Residue by Residue: A Nanobody Against an RNase III Domain-Containing Protein

The target is an RNase III domain-containing protein from Aspergillus; the sequence shown may be one domain of it.

Target sequence: MTAHDNPAQYVENYIGYTFKDHAILEEAVNQFNNRRLGFLGDKIVGLLLLDAWYRTNDTCEHGSNTLQHYGSNREMANEARMAKFDQFIEPDRIFHRPWSRQYTHDLATEVEAIVGAVWVDSGRNWEVTGNCYARIRDHLAT

Starting nanobody, the first baseline: QVQLQESGGGLVQAGGSLRLSCAASGSISGIAAMGWYRQAPGKQREFVAISVLVLTSYAGSVKGRFTISRDNAKNTVYLQMNSLEPEDTAVYYCNVKQRRSQYWGQGTQVTVSA

Computed backbone of the complex, before any changes:
């Protein structure tokens, strides 16, 4: 099975999570319908980053910089490209640029929406959601 | 439960390098804190380095010389120790904290000769 044949299963394999309700994953990977999941996921990603920072016992300034850097659209879009999640995003026909502000935003939203979808589908399971996010950030999987 | 196995310790001359590894068995969360502590004879165990998600932090005495890294796919954490000094001589312990549980390895000896 390839990503073209079943995008949902490709994502499940990449993040190590099998959705109970596949409709929420279909929503998450649909750039035209994932805004609410992305909004939720943005805050969950932020909380995962701050929880990690808190356990390092570092300064609040470092925590703020961490959230700003790793929570940025640019960094999340980079993670999406490493995961090849960009294959689910239609290019902006008007601009035709993979680096456009809108395209970067759509990629970042997709990462956030996938995390949001795991959070909802897993019954708000912190460890499961955190593991899925960690796999996306790790991008060490081939 | 999680079991931790350290390796890579040994005897090295001052200025030398060693790389410690700690392989974890059992289930380790991708968001677990994994780190290194050390204990010299007659002293309390002290923090060396920690890795949590994308974040790392170091004890002041090792900053710039030691680098922690982890491979979540292998449930393994590493400590690259460069520019070793005799004061780095200690038993080095791997540590994993997840949920409400904490796990320790048996330790590996690092000895740095002048």
């Amino acid at each position: 099975m390839t990503a073209h044949d079943n995008p949902a299963q490709y994502v499940e394999n990449y993040i190590g999570y099998t959705f109970k309700d596949h409709a929420i994953l279909e929503e998450a990977v649909n750039q035209f319908n994932n805004r609410r999941l992305g909004f939720l996921g943005d805050k969950i990603v932020g909380l995962l980053l701050l929880d990690a920072w808190y356990r390092t016992n570092d300064t609040c300034e470092h925590g703020s910089n961490t959230l700003q850097h790793y929570g940025s659209n640019r960094e999340m879009a980079n993670e999406a490209r490493m995961a090849k999640f960009d294959q689910f995003i239609e290019p902006d026909r008007i601009f035709h640029r993979p680096w456009s502000r809108q395209y970067t935003h759509d990629l970042a939203t997709e990462v956030e929406a996938i995390v949001g979808a795991v959070w909802v589908d897993s019954g708000r399971n912190w460890e499961v959601t955190g593991n899925c996010y960690a796999r996306i950030r790790d991008h060490l999987a081939t | 439960q999680v079991q931790l196995q350290e390796s890579g310790g040994g005897l090295v001359q001052a200025g030398g390098s060693l790389r410690l590894s700690c392989a974890a068995s059992g289930s380790i969360s991708g968001i677990a804190a994994m780190g290194w502590y050390r204990q010299a004879p007659g002293k309390q165990r002290e923090f060396v380095a920690i890795s949590v998600l994308v974040l790392t932090s170091y004890a002041g005495s090792v900053k710039g010389r030691f680098t922690i890294s982890r491979d979540n796919a292998k449930n393994t954490v590493y400590l690259q120790m460069n520019s070793l000094e005799p004061e780095d001589t200690a038993v080095y312990y791997c540590n994993v904290k997840q949920r409400r549980s904490q796990y320790w390895g048996q330790g590996t000896q690092v000895t740095v000769s002048a």

Structures and binding effects alike were computed, the effects by scoring interfaces that a model had generated, and nothing here was measured. Residues are numbered sequentially along each chain.

1. The first design carried S29→A in CDR1 of the binder, and the replacement is predicted to be neutral. In the baseline, S29 hydrogen-bonded to the target's E127. Alanine cannot make that bond and only rested against E127. The modelled pose shifted, and the binder's R99 formed a salt bridge with the same glutamate, which may have offset the loss. The baseline stayed as it was.

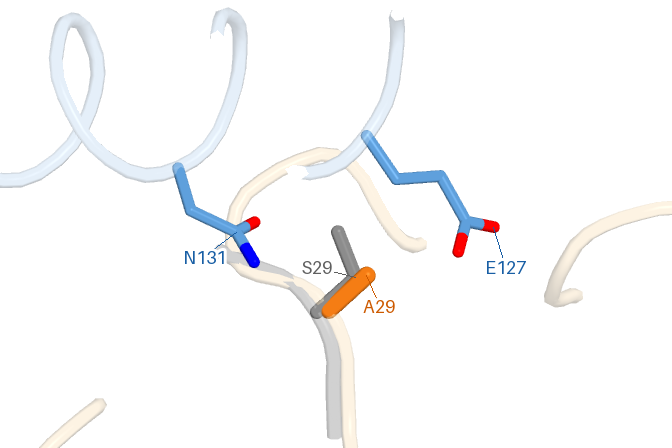
S29→A in CDR1, with the old side chain in gray, the new one in orange and target residues E127 and N131 in blue. Here and below, any dashes link polar atoms that lie close in one sampled model; the description keeps to bonds found in a majority of the models.

2. G30→W, also in CDR1, is superior by the score. Glycine had offered only its backbone, hydrogen-bonded to the target's N131. Tryptophan kept that bond and laid a broad side chain over target residues N131, A134, R135 and D138. The pose moved as well, and three other binder residues gained contacts: S29 with N131, I50 with T56, and S57 with D58. A large aromatic surface where there had been no side chain probably helped, though the shift may have contributed. This design became the baseline.

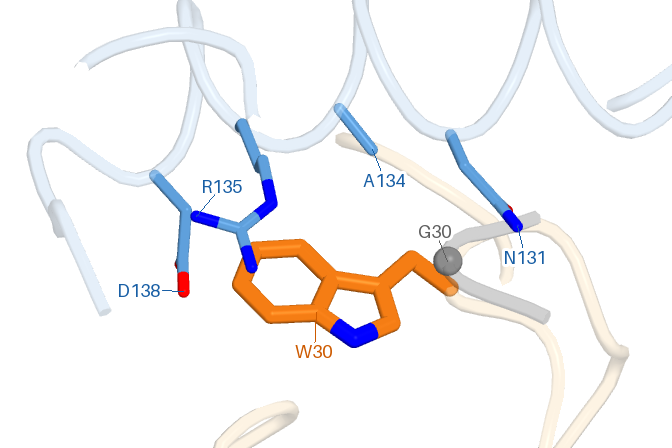
G30→W in CDR1, near target residues N131, A134, R135 and D138.

3. V54→I + L55→Y, two neighbors in CDR2, gave a design inferior by the score. V54 had touched the target's Y70 and R137; isoleucine kept Y70 but exchanged R137 for L49. L55 had sat among A52, W53, T56 and T66 of the target. Tyrosine held all four, added L49 and hydrogen-bonded to its backbone. Elsewhere, the bond between the binder's S57 and the target's D58 disappeared. The bulkier tyrosine may have fitted less comfortably, but the pair was tested together, so neither replacement can be blamed alone. The baseline was retained.

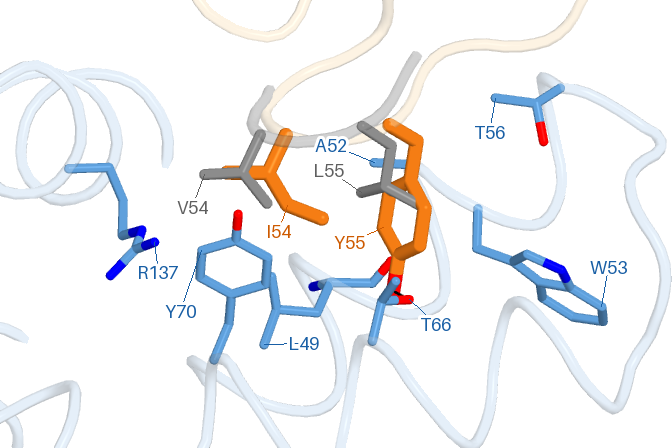
V54→I + L55→Y in CDR2, near target residues L49, A52, W53, T56, T66, Y70 and R137.

4. L55→G + S57→R, both in CDR2, is predicted to be strongly deleterious. In the baseline, L55 filled a largely greasy patch formed by the target's A52, W53, T56 and T66, while S57 hydrogen-bonded to D58. The model could not place either new residue reliably, so their contacts cannot be read. Glycine has no side chain to cover the patch, which is a likely part of the loss, but the arginine changed at the same time and its share is unknown. The design was set aside.

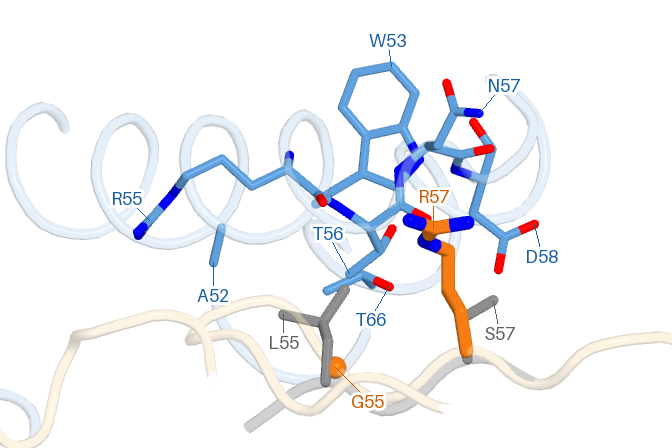
L55→G + S57→R in CDR2, laid onto the earlier design's pose, near target residues A52, W53, R55, T56, N57, D58 and T66.

5. I31→F in CDR1 is predicted to be neutral. The isoleucine had touched E127 and G130 of the target, and its backbone had hydrogen-bonded to R55. Phenylalanine kept the backbone bond and reached L48, D51, R55 and G130. Against this, the binder's S29 lost its hydrogen bonds to E127 and N131, and S57 lost its bond to D58. The wider aromatic contact and the lost polar ones may have roughly cancelled. The baseline did not change.

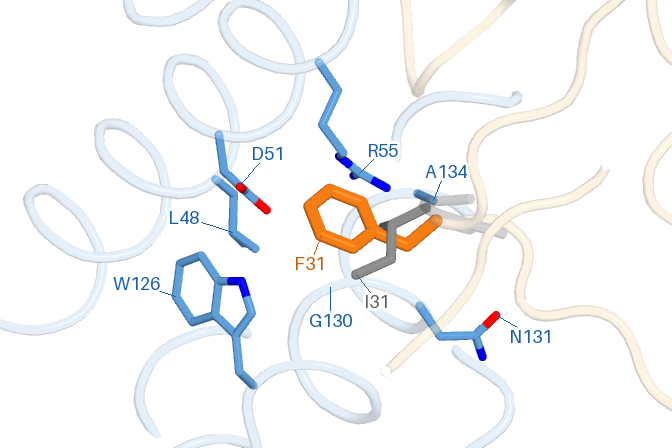
I31→F in CDR1, near target residues L48, D51, R55, W126, G130, N131 and A134.

6. With S57→N in CDR2, the design is superior by the score. The serine had hydrogen-bonded to the target's D58. Asparagine gave up that bond but rested against D58, and its side chain hydrogen-bonded to the backbone of the target's T56. Its longer polar side chain probably suits this polar edge better than serine's short one. The asparagine was carried forward in the new baseline.

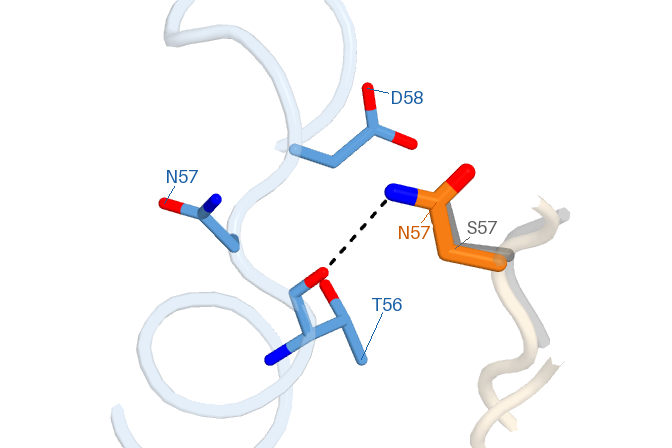
S57→N in CDR2, near target residues T56, N57 and D58.

7. V52→E in CDR2 is predicted to be strongly deleterious. Valine had nestled against the target's A52, R55 and T56. The glutamate could not be placed with any certainty, so no new contacts can be described. Although R55 is positively charged and might have been expected to welcome an acid, any such attraction did not rescue the design. The likeliest reason is that a small, greasy side chain gave way to a larger, charged one. The baseline held.

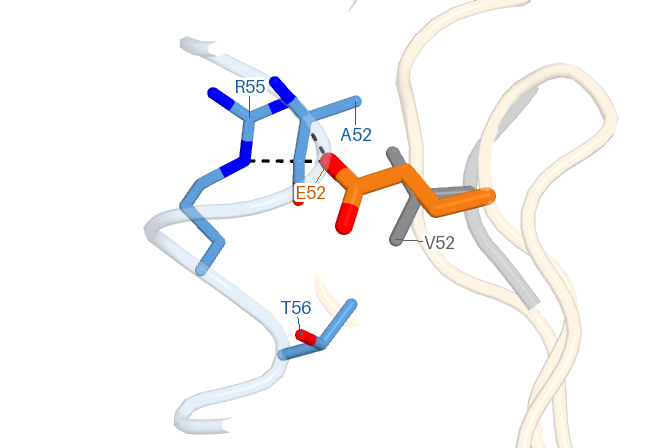
V52→E in CDR2, near target residues A52, R55 and T56.

8. L55→N, at the CDR2 position that had touched the target's W53 and T66, is inferior by the score, and by a wide margin. Asparagine still met W53 and even gained a hydrogen bond to T66. That bond evidently did not compensate: a polar side chain is probably a poor replacement for leucine's greasy one beside the tryptophan. Leucine stayed in the baseline.

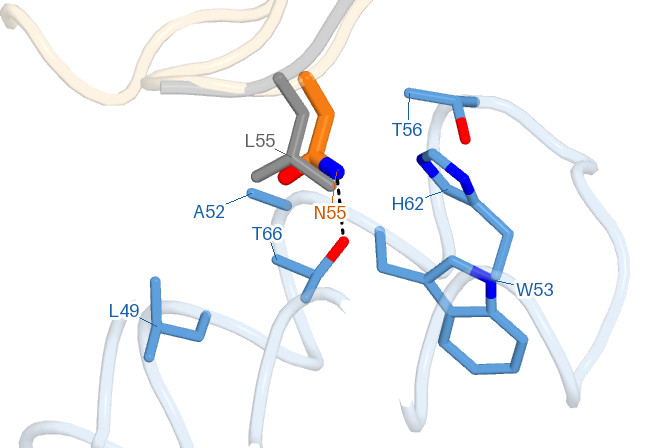
L55→N in CDR2, near target residues L49, A52, W53, T56, H62 and T66.

9. I31→Y in CDR1 + R99→L in CDR3 is predicted to be beneficial. The isoleucine had touched the target's E127 and G130. Tyrosine covered L48, R55, W126 and G130, and its side chain hydrogen-bonded to D51 and to the backbone of L48; the backbone bond to R55 remained. At position 99, arginine and leucine alike made only marginal contact with E127. Phenylalanine at 31 had been neutral, so tyrosine's ability to hydrogen-bond is a plausible source of the gain, although the paired replacement leaves this unproven. Both replacements entered the baseline.

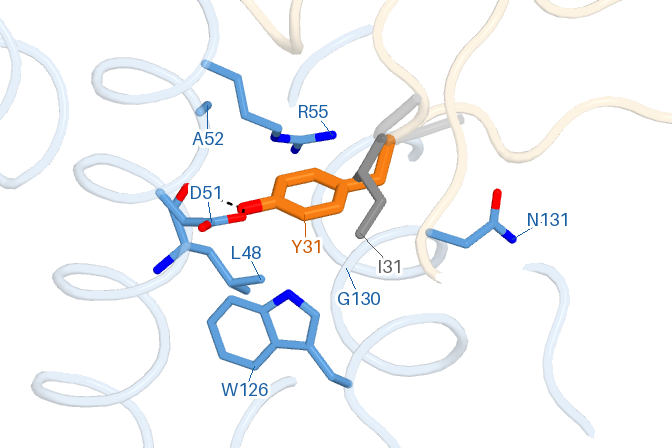
I31→Y, from the design that also carried R99→L, near target residues L48, D51, A52, R55, W126, G130 and N131.

10. K97→W in CDR3 is inferior by the score. Lysine had been only marginally in contact with the target's R55, and the tryptophan was no closer. The contacts therefore do not explain the decline. The lysine was kept.

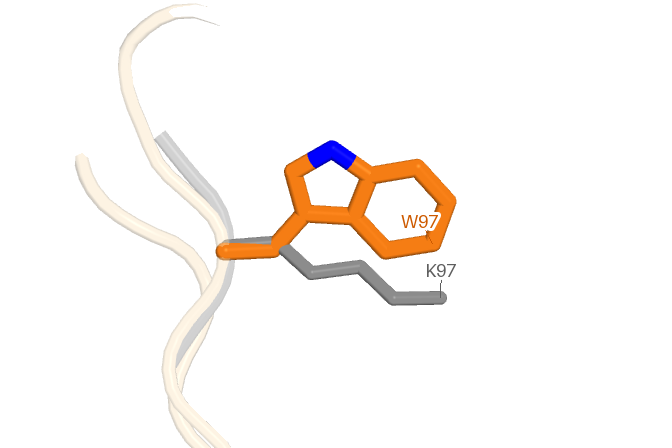
K97→W in CDR3, with no target residue close enough to be drawn.

11. I50→A in CDR2 is predicted to be strongly deleterious. Isoleucine had rested against the target's T56, whereas the much smaller alanine kept no steady contact with the target at all. Lost greasy bulk is the simplest explanation, even though the baseline contact was a single one. The baseline remained in place.

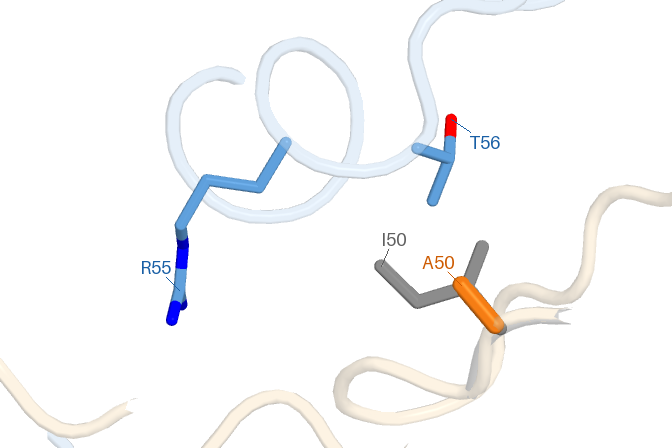
I50→A in CDR2, near target residues R55 and T56.

12. Y31→P in CDR1 + L99→R in CDR3 is far inferior by the score. Proline retained the backbone hydrogen bond to the target's R55 but lost the tyrosine's bonds to D51 and to the L48 backbone, along with its broad contact surface. The binder's W30 moved away from R135 and D138 toward L48 and G130. Arginine at 99 formed a salt bridge with E127, yet the design still fell well short. Losing the tyrosine side chain is the probable main cause, though the two changes were not separated. Neither was carried forward.

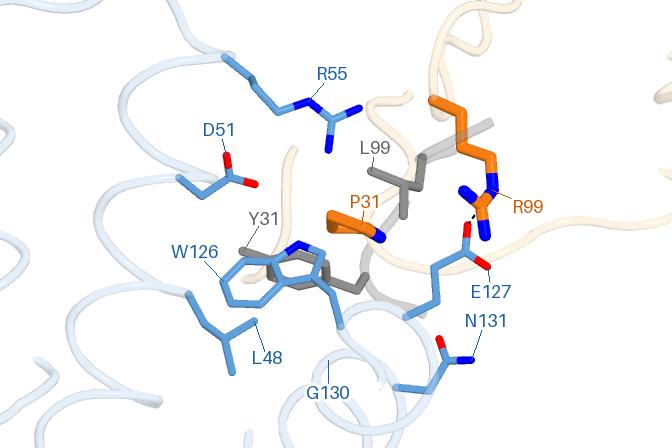
Y31→P + L99→R, near target residues L48, D51, R55, W126, E127, G130 and N131.

13. V54→L in CDR2 is predicted to be neutral. Valine had touched the target's Y70 and R137; leucine met D138 instead, while the backbone of the binder's L53 gained a hydrogen bond to R137. The two side chains are similarly greasy, which may be why the exchange made so little difference. Valine stayed.

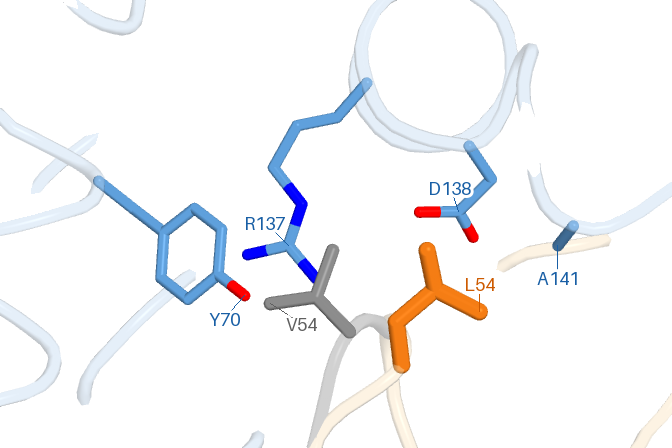
V54→L in CDR2, near target residues Y70, R137, D138 and A141.

14. L55→I in CDR2 + K97→W in CDR3 gave a design inferior by the score. Isoleucine touched the same four target residues as leucine had: A52, W53, T56 and T66. The tryptophan again made only marginal contact with R55. Since K97→W had already scored worse by itself, it may account for the result, and the effect of isoleucine remains unresolved. The baseline was unchanged.

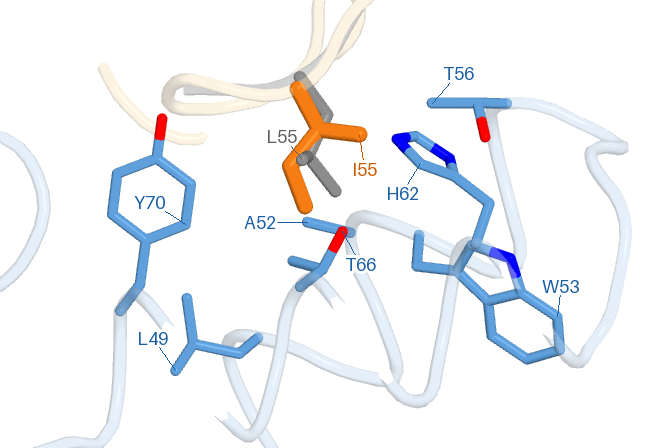
L55→I, from the design that also carried K97→W, near target residues L49, A52, W53, T56, H62, T66 and Y70.

15. S29→T in CDR1 + K97→W in CDR3 is predicted to be deleterious. Serine had hydrogen-bonded to the target's E127 and rested against it; threonine turned up against N131 instead, without that bond. The tryptophan this time lay against R55, but the contact brought no net gain. The binder's N57 also lost its touch on T56. K97→W could again explain the drop, so threonine cannot be judged separately. Both replacements were dropped.

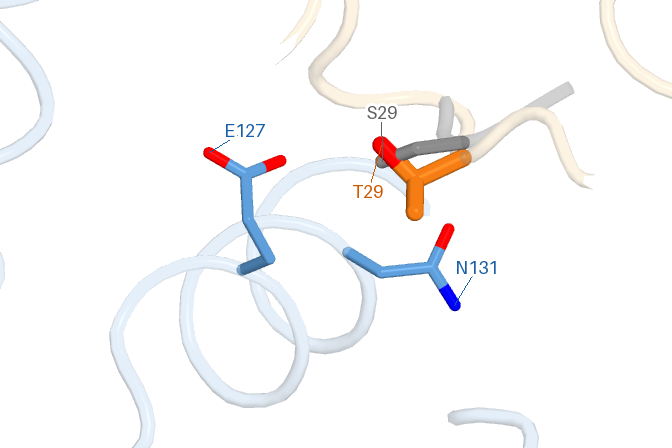
S29→T, from the design that also carried K97→W, near target residues E127 and N131.

16. L99→G in CDR3 is predicted to be neutral. Leucine had only grazed the target's E127, and so did glycine. Removing a side chain that contributed little contact would be expected to cost little. The hydrogen bond between the binder's S29 and E127 was also absent from this model, without a visible penalty. Leucine remained in the baseline.

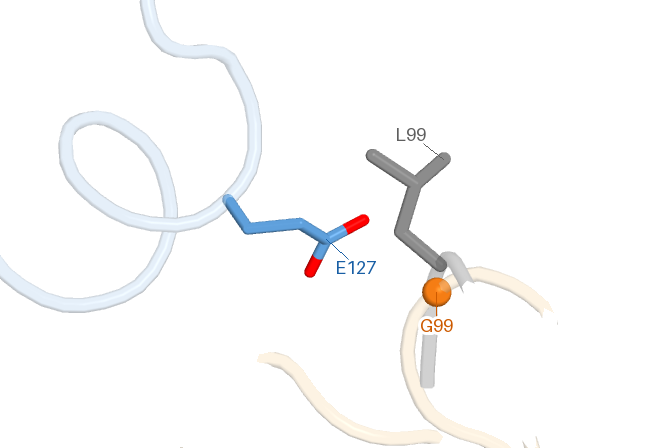
L99→G in CDR3, near target residue E127.

17. S29→A, now tested beside W30, Y31, N57 and L99, is inferior by a wide margin. Serine's hydrogen bond to the target's E127 vanished, and alanine made only slight contact with E127 and N131. The same replacement had been neutral in the starting design, where R99 could form a salt bridge with E127; leucine at 99 cannot. That may be part of the difference, but the lost bond alone is an uncertain explanation, because its absence in the preceding design carried no penalty. Serine was kept.

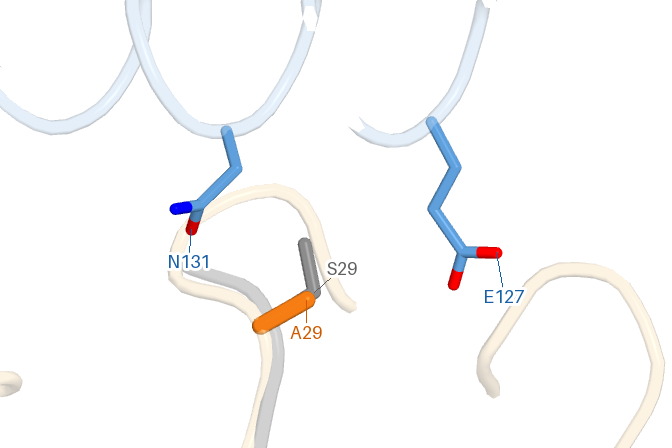
S29→A in the later baseline, near target residues E127 and N131.

18. L53→Y in CDR2 is predicted to be deleterious. Leucine had touched the target's L49, A52, Y133, A134 and R137. Tyrosine kept all but A52 and added a hydrogen bond to Y133. Its extra size may suit this site less well, but the contacts alone do not settle the matter. The baseline stood.

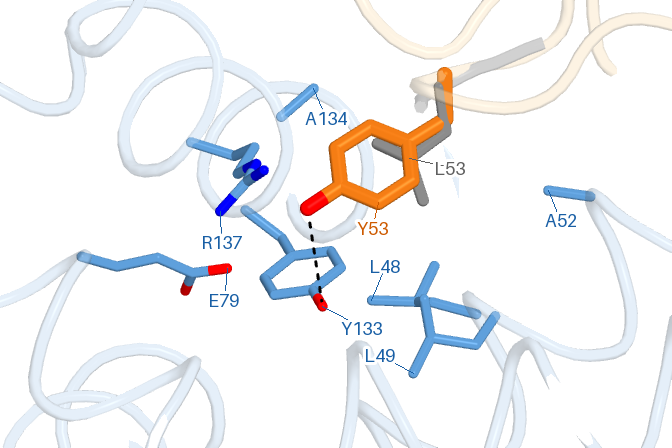
L53→Y in CDR2, near target residues L48, L49, A52, E79, Y133, A134 and R137.

The best design overall was therefore the one reached with I31→Y + R99→L, which also carried G30→W and S57→N. It is far superior to the starting nanobody by the score, and its modelled interface is a confident one.

Final sequence: QVQLQESGGGLVQAGGSLRLSCAASGSISWYAAMGWYRQAPGKQREFVAISVLVLTNYAGSVKGRFTISRDNAKNTVYLQMNSLEPEDTAVYYCNVKQLRSQYWGQGTQVTVSA

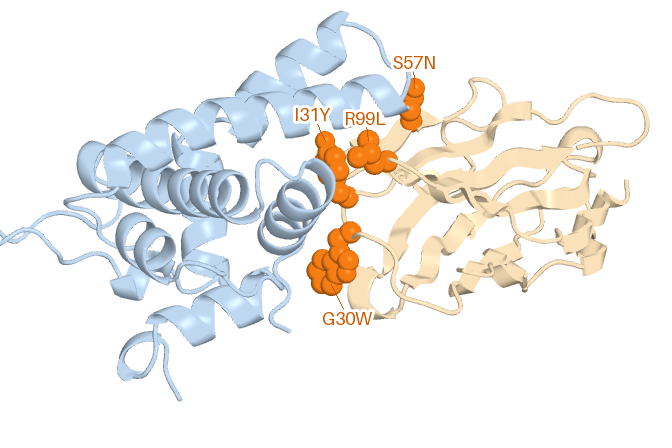
The whole final complex, with the target in pale blue, the binder in pale orange and the side chains that differ from the start as orange spheres.

What this target wants from a binder

The predictions favor a greasy CDR2 core flanked by aromatic and polar CDR1 contacts. On the binder, L55 should stay greasy: asparagine was strongly unfavorable, glycine failed alongside another change, and tyrosine and isoleucine were tested only in pairs that scored worse. I50 needs its bulk, V52 should not become glutamate, and L53 is preferred to tyrosine. Position 54 accepts valine or leucine.

In CDR1, the predictions favor a broad tryptophan at 30, over the target's A134, R135 and D138. They also favor tyrosine at 31, where it can meet L48, D51, R55 and W126, although its gain arrived together with R99→L. Proline there is best avoided, with the caution that it too was tested in a pair. Serine at 29 is the safer choice in the final design, even though alanine was tolerated in the starting one.

At the polar edge near the target's T56 and D58, asparagine at 57 is preferred to serine. Position 99 matters little by itself, since glycine did as well as leucine. Tryptophan at 97 is better avoided: it scored worse alone and in both pairs that contained it. More broadly, an added hydrogen bond or salt bridge did not make up for a poorly suited side chain at 55 or 53, or for the loss of tyrosine at 31.